# Mutating a nanobody against ChaB

The target was the cation transport regulator ChaB from Alphaproteobacteria.

Target sequence: MSDHQTTAWKTPDADIELFATGLYRARGASAKEMAMARARTYKEVGDREGHRVWRAVADRVDKAHKRAN

Starting nanobody, numbered sequentially rather than by an antibody scheme: QVQLVESGGGSVQAGGSLRLSCAASGTISKFSTMGWFRQAPGKEREGVAALFVLSGTTYYADSVKGRFTVSLDNAKNTVYLQMNSLKPEDTALYYCAAIRDDPPGPSWYKFADYWGQGTQVTVSA

This is the structural model for those sequences.
Amino acid sequence: MSDHQTTAWKTPDADIELFATGLYRARGASAKEMAMARARTYKEVGDREGHRVWRAVADRVDKAHKRAN
Amino acid sequence: QVQLVESGGGSVQAGGSLRLSCAASGTISKFSTMGWFRQAPGKEREGVAALFVLSGTTYYADSVKGRFTVSLDNAKNTVYLQMNSLKPEDTALYYCAAIRDDPPGPSWYKFADYWGQGTQVTVSA
Repeated sequence: MSDHQTTAWKTPDADIELFATGLYRARGASAKEMAMARARTYKEVGDREGHRVWRAVADRVDKAHKRAN
Repeated sequence: QVQLVESGGGSVQAGGSLRLSCAASGTISKFSTMGWFRQAPGKEREGVAALFVLSGTTYYADSVKGRFTVSLDNAKNTVYLQMNSLKPEDTALYYCAAIRDDPPGPSWYKFADYWGQGTQVTVSA
């Protein structure tokens, strides 16, 4: 099997939105820091899709927090 | 605490089907990802299929897409992997796994909070 960057797996934007809403509801002001930490973990292991998803989660919780405050 | 117990493994000829079951004891959060990874002798672990409990969205490795189906029975707290059109390269030890509060990426299984002892699937030519 070649060593190409093949990804079998794409998280839908709808799921990202759903999860970000739930995370912000559960964690409030700390949601962004948690999401960024998780994004770094996925980046460190070379999981580009996991990194993309958690960066998107971080952006969405950040916007939700700033809008509410 | 959550315990995961896999069953349903066995030997089958190429082209055959098997259904794996993963019974979970304890409470599984709706924000959990549940799924399956496998490891063949001398190879690295690989994610096979996953399900985000909240949305019911399913995810598959390219090597199994169209052949395997992951599903959840909430009433029985059980995750299934239906494996159709099995090939010899599907031979592996199959593990059920769960992550609390994490939508999946392809490496989700490396961050699993719980996993079982595995069930062997052997596919002969």

All structures and binding effects described here were predicted computationally, not measured in a laboratory.

## Step 1: F52L/S55N/P106R/F111T

In the nanobody's CDR2, F52 lay against ChaB D15 and F19, and S55 hydrogen-bonded to that aspartate. In CDR3, P106 touched ChaB W9, D47 and E49, while F111 covered ChaB T41, Y42 and V45.

The mutant scored below the starting nanobody, which remained the working design. It had no reliable pose, possibly because several nonpolar contacts were disturbed together.

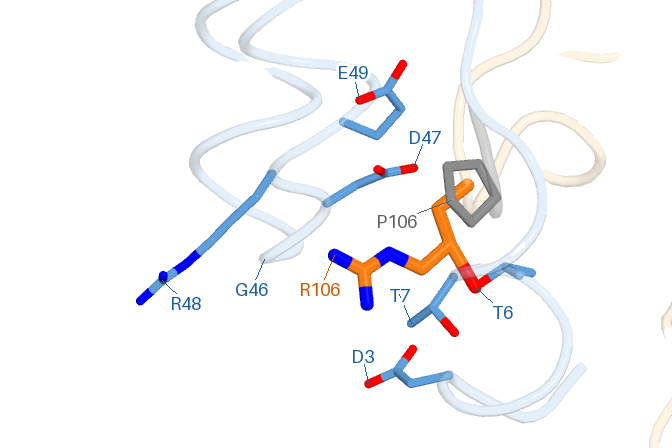
P106R near ChaB D47, R48 and E49, with the old side chain gray, the new one orange and target residues blue. Throughout, dashed lines are the polar contacts of just the one model drawn; the description keeps to bonds found in a majority of the models.

## Step 2: S55N/W108I

S55 hydrogen-bonded to ChaB D15, and W108 in CDR3 rested on ChaB W9.

This pair was predicted to bind more weakly, with no dependable placement. Isoleucine may have been a poor substitute for tryptophan's broad ring, though S55N could also have been responsible.

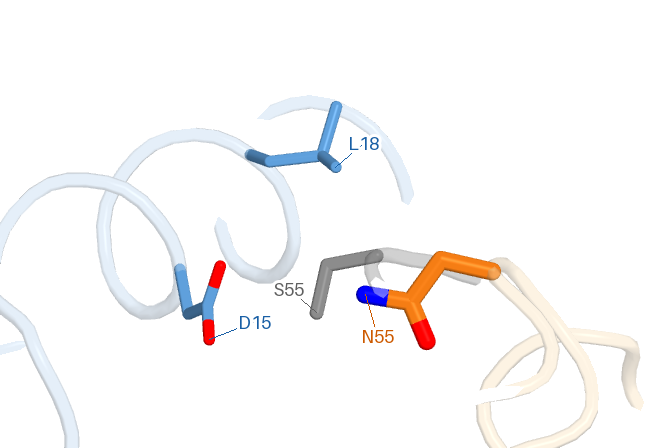
S55N beside ChaB D15 and L18.

## Step 3: D102F/P103F

In CDR3, D102 formed a salt bridge with ChaB R38 and hydrogen bonds with its Y42 and W54. P103 sat against ChaB F19, V53 and W54.

Predicted binding was about the same, and the mutations were not kept. F102 reached ChaB T11, D15, F19, V53 and W54, while F103 moved to ChaB W9. The loop apparently compensated by shifting, with nanobody D101 taking over the salt bridge.

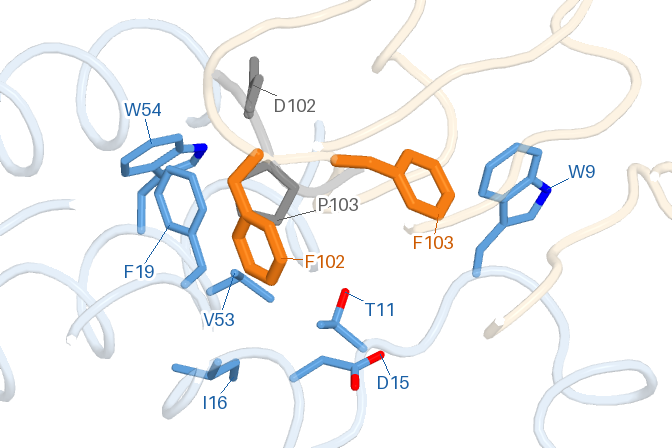
D102F/P103F among ChaB W9, F19, V53 and W54.

## Step 4: D101F/G105S

Both CDR3 residues made only glancing contacts, D101 with ChaB F19, R27, R38 and W54, and G105 with ChaB W9, Y42, D47 and G50.

The mutant scored roughly level with the working design and was set aside. F101 met ChaB F19, and S105 hydrogen-bonded to ChaB D47. Nanobody F31 and F52 lost their hold on F19, perhaps cancelling those gains.

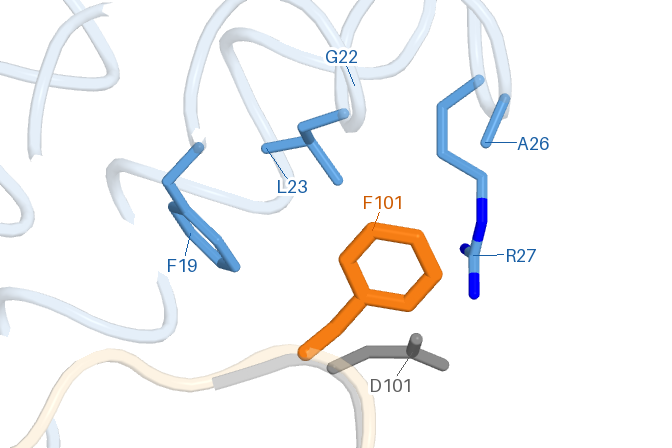
D101F near ChaB F19, L23 and R27.

## Step 5: Y59Q/S107D

Y59 in CDR2 leaned on ChaB W9. S107 in CDR3 held ChaB D47 through backbone and side-chain hydrogen bonds.

The result was a poorer predicted binder with an uncertain pose. Placing one aspartate beside another probably caused repulsion, and removing the tyrosine ring may have loosened packing.

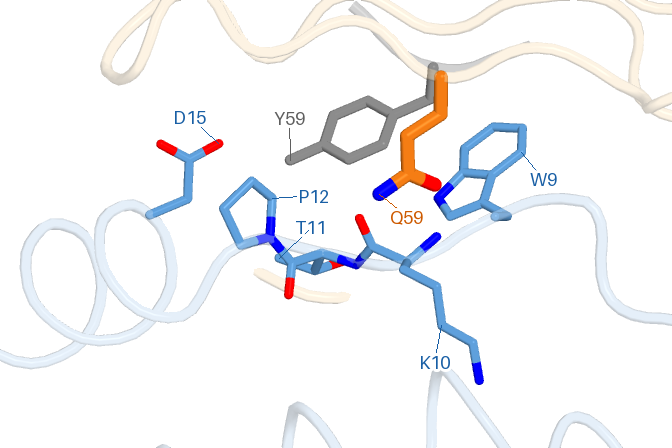
Y59Q overlaid on the working design's pose, near ChaB W9, K10 and T11.

## Step 6: D101G/S107G

Glycine replaced both D101, which only grazed the target, and S107, the partner of ChaB D47.

The mutant underperformed badly in silico and could not be placed reliably. Two extra glycines may have made CDR3 too flexible, besides removing the serine hydroxyl.

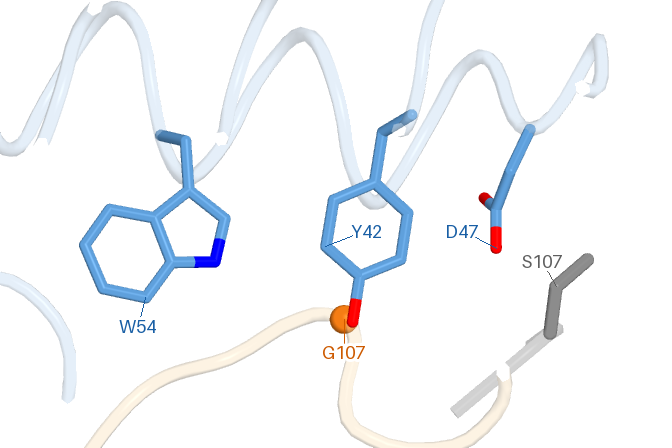
S107G overlaid on the working design's pose, near ChaB Y42, D47 and W54.

## Step 7: P103S/G105L

P103 occupied the hydrophobic patch of ChaB F19, V53 and W54, while G105 skimmed the surface around ChaB G50.

These mutations were expected to reduce affinity sharply, and no clear pose emerged. Serine offers little nonpolar surface, and leucine may not have fitted where glycine had.

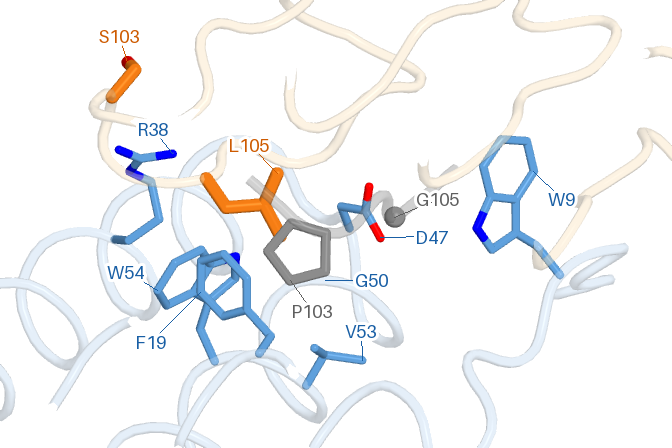
P103S/G105L overlaid on the working design's pose, near ChaB F19, G50, V53 and W54.

## Step 8: L54E/P103A

L54 in CDR2 touched ChaB L18, and P103 lay on the hydrophobic patch.

The pair scored below the working design and lacked a trustworthy pose. A charge against leucine and a smaller residue on the patch plausibly weakened both nonpolar contacts.

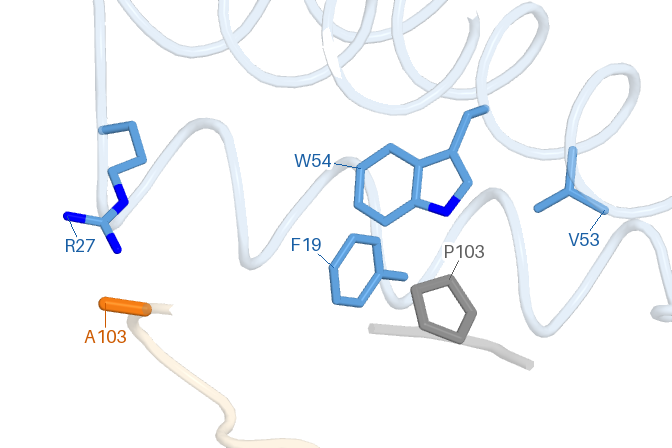
P103A overlaid on the working design's pose, near ChaB F19, V53 and W54.

## Step 9: F31V/T57R/Y59V/W108N

F31 in CDR1 touched ChaB F19 and G22. T57 in CDR2 met ChaB P12 and hydrogen-bonded to its D15, while Y59 and W108 both contacted ChaB W9.

The mutant was a much poorer predicted binder, with no settled placement. Removing three aromatic rings probably cost considerable packing, although the bulky arginine may also have contributed.

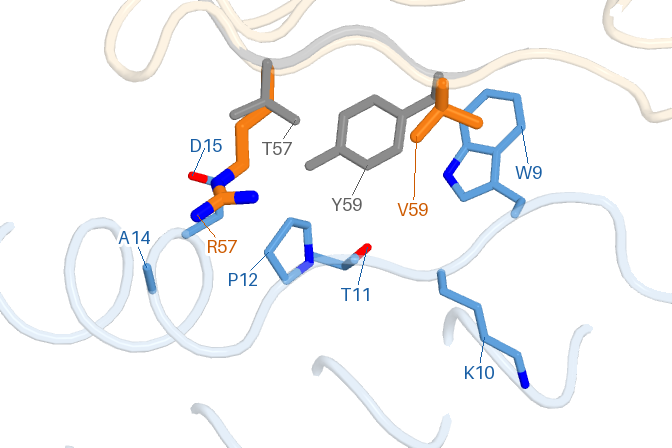
T57R/Y59V overlaid on the working design's pose, near ChaB W9, P12 and D15.

## Step 10: L54I/P106V/S107F/F111Y

L54 contacted ChaB L18, P106 and S107 met ChaB D47, and F111 covered ChaB T41, Y42 and V45.

This combination underperformed in silico, leaving its contacts unresolved. S107F was the least conservative mutation, putting a large ring beside a carboxylate, but its effect was not isolated.

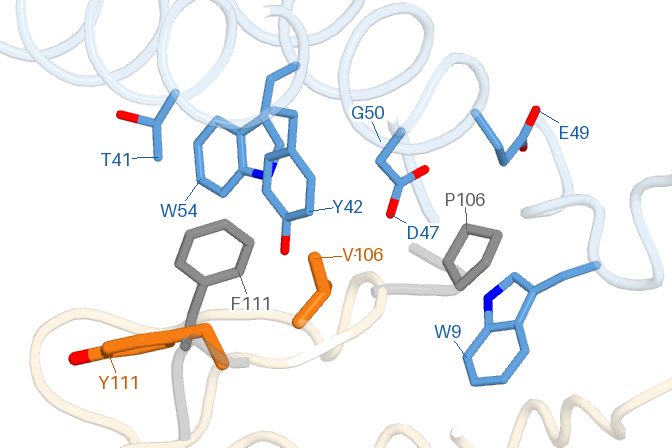
P106V/F111Y overlaid on the working design's pose, near ChaB W9, T41, Y42 and D47.

## Step 11: G105D/P106W

G105 lay close to ChaB D47, and P106 nestled against ChaB W9, D47 and E49.

Binding was predicted to be far weaker, without a credible pose. The added acid may have been repelled by this acidic region, while tryptophan may have distorted the loop.

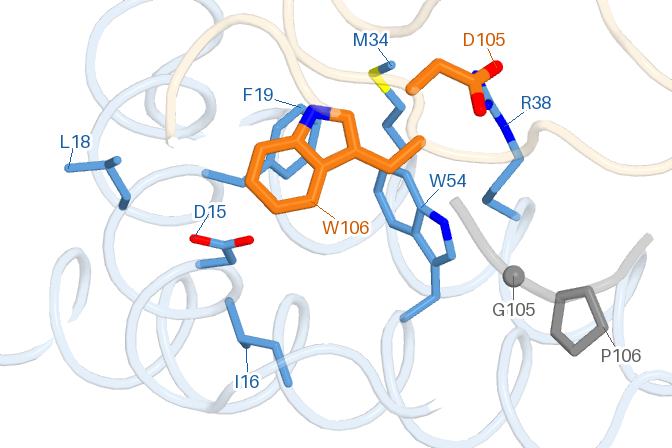
G105D/P106W overlaid on the working design's pose, with ChaB D15, F19, R38 and W54.

## Step 12: S55P/P103R

S55 supplied a hydrogen bond to ChaB D15, and P103 faced the hydrophobic patch.

The mutant scored far below the working design and gave no reliable complex. Proline cannot donate a hydrogen bond, and burying arginine in the patch was probably costly.

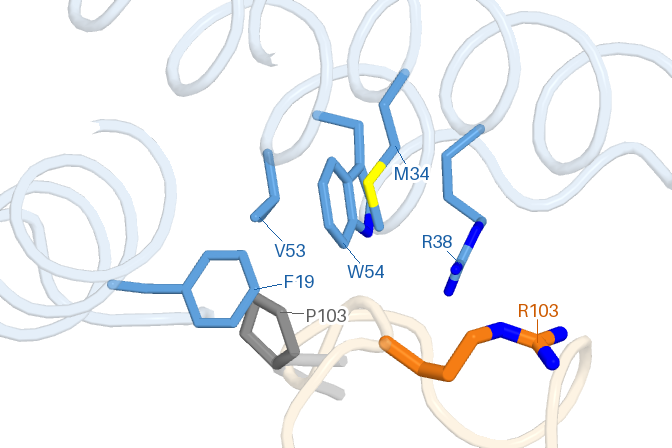
P103R overlaid on the working design's pose, near ChaB F19, R38, V53 and W54.

## Step 13: F52I/S55D/D101E/S107T

F52 and S55 both contacted ChaB D15, D101 brushed ChaB F19 and R27, and S107 bonded to ChaB D47.

The set was expected to reduce affinity greatly, and its pose was uncertain. Repulsion between the new D55 and ChaB D15 was one plausible cause.

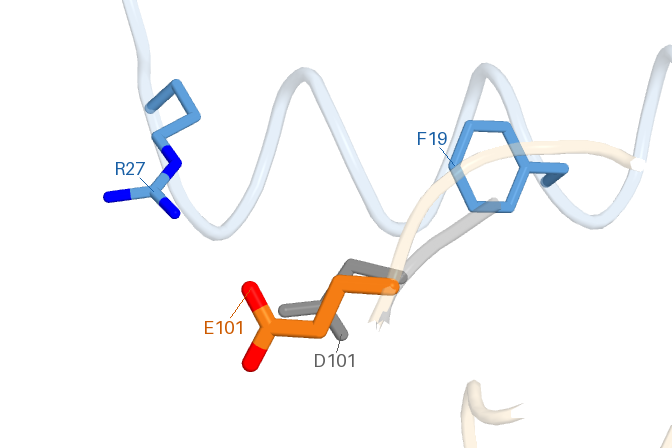
D101E overlaid on the working design's pose, near ChaB F19 and R27.

## Step 14: F31D/D101F/P103L/F111L

F31 touched ChaB F19 and G22, and D101 was scarcely engaged. P103 sat on the hydrophobic patch, and F111 on ChaB T41, Y42 and V45.

The mutant was predicted to bind more tightly and became the working design. L103 kept the patch, extended to ChaB T11, D15 and I16, and made a backbone hydrogen bond to its W54. Further backbone bonds linked F101 to ChaB R38 and G105 to ChaB Y42. D31 retained ChaB F19 and L111 kept its partners, although D102 and S107 each lost some hydrogen bonding. Leucine's fuller coverage of the patch likely helped, but no mutation was tested alone.

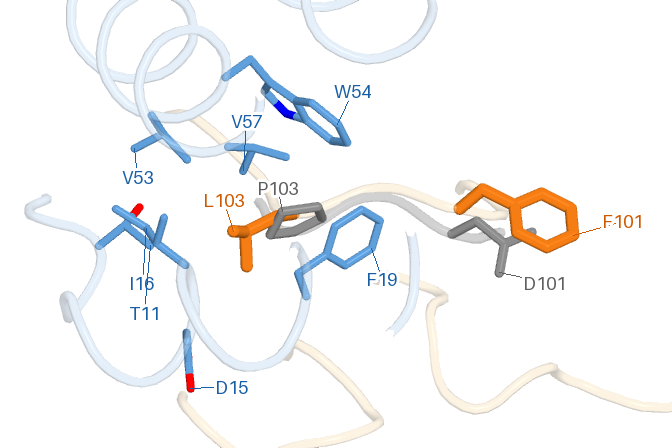
D101F/P103L among ChaB I16, F19, V53 and W54.

## Step 15: F52N/R100E

F52 rested against ChaB D15 and F19, while R100 in CDR3 only just reached ChaB R38.

The pair outperformed the working design in silico and was carried forward. N52 hydrogen-bonded to ChaB D15, and E100 remained marginal. Either the new bond or the removal of a positive charge near ChaB R38 could have helped.

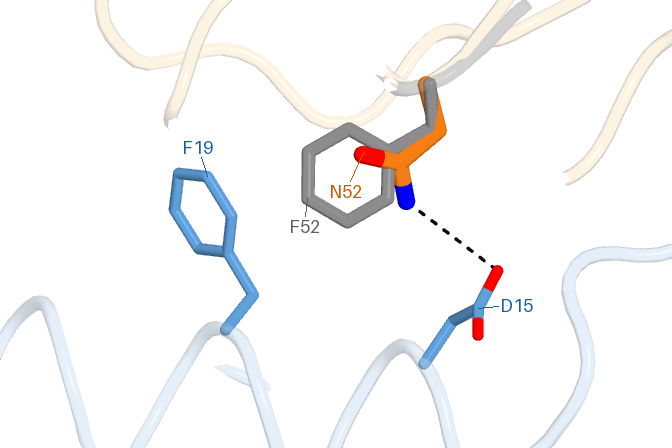
F52N beside ChaB D15 and F19.

## Step 16: V53A/L111I

The nanobody's own V53, in CDR2, had no consistent target contact. L111 lay on ChaB T41, Y42 and V45.

The mutant was a much better predicted binder and became the working design. A53 made no steady contact, and I111 kept the same partners. Elsewhere, N52 gained ChaB F19, Y59 touched ChaB K10 and hydrogen-bonded to its T11, and P106 left ChaB D47. The mutated residues' contacts did not explain the gain, though the loops may have settled differently.

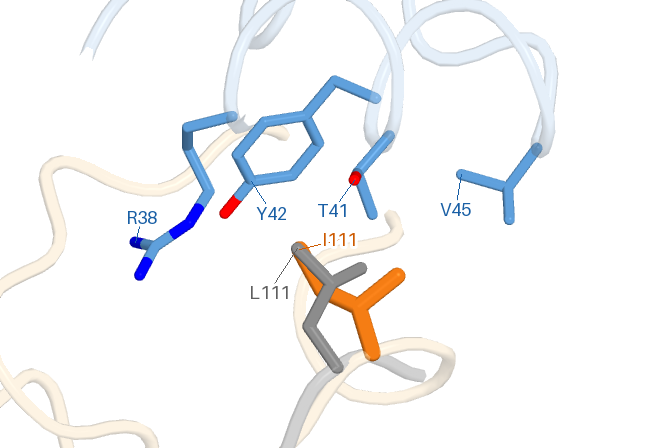
L111I near ChaB T41, Y42 and V45.

## Step 17: N52I/F101G/L103P/S107N

N52 touched ChaB F19, and F101 by now packed against ChaB F19, L23 and W54. L103 filled the hydrophobic patch, and S107 held ChaB D47.

The mutant scored far below the working design and was dropped. Its pose was unreliable, probably in part because shrinking residues 101 and 103 uncovered the patch.

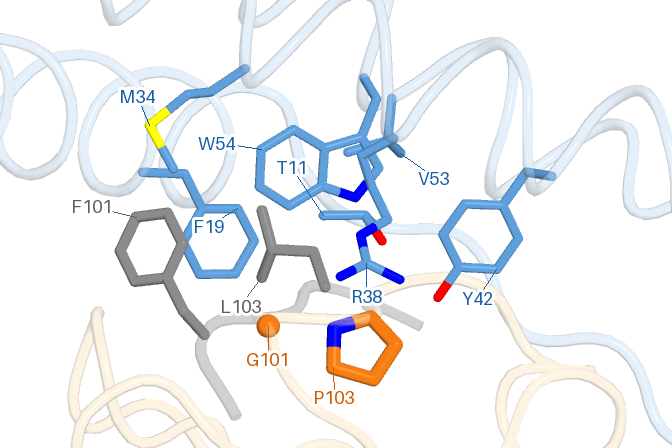
F101G/L103P near ChaB F19, R38, V53 and W54.

## Final design and what the predictions favored

The best design came from step 16 and scored far above the start, with a confidently predicted interface. It carried F31D/F52N/V53A/R100E/D101F/P103L/F111I.

Final sequence: QVQLVESGGGSVQAGGSLRLSCAASGTISKDSTMGWFRQAPGKEREGVAALNALSGTTYYADSVKGRFTVSLDNAKNTVYLQMNSLKPEDTALYYCAAIEFDLPGPSWYKIADYWGQGTQVTVSA

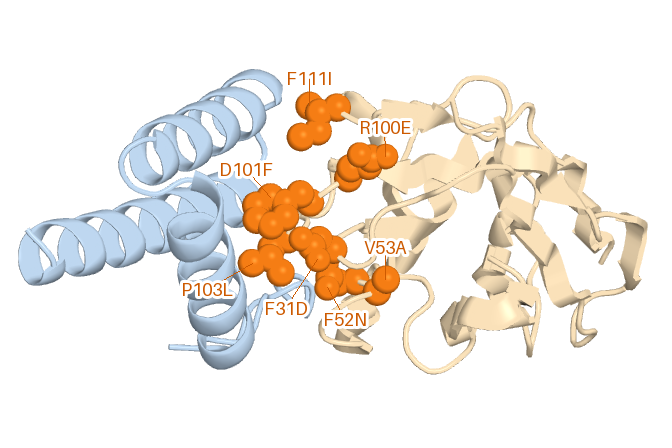
The final complex, with ChaB pale blue, the nanobody pale orange and side chains that differ from the start as orange spheres.

Because mutations always came in groups, preferences at single positions remained inferences. The predictions favored hydrophobic CDR3 side chains over ChaB F19 and W54, with phenylalanine at 101 and leucine at 103. Leucine or isoleucine at 111 suited ChaB T41, Y42 and V45, while nanobody Y59, P106 and W108 supplied rings around ChaB W9.

Polar anchors surrounded this core: small hydroxyl residues at 55 and 57 for ChaB D15, aspartate at 102 for ChaB R38, and serine at 107 for ChaB D47. The favored combination also included asparagine at 52, alanine at 53 and glutamate at 100.

The predictions argued against placing acids beside ChaB D15 or D47 and against stripping rings from around ChaB W9. In the nanobody, they disfavored designs with glycine at 101, serine, alanine or arginine at 103, leucine or aspartate at 105, or any tested replacement of S55 or S107.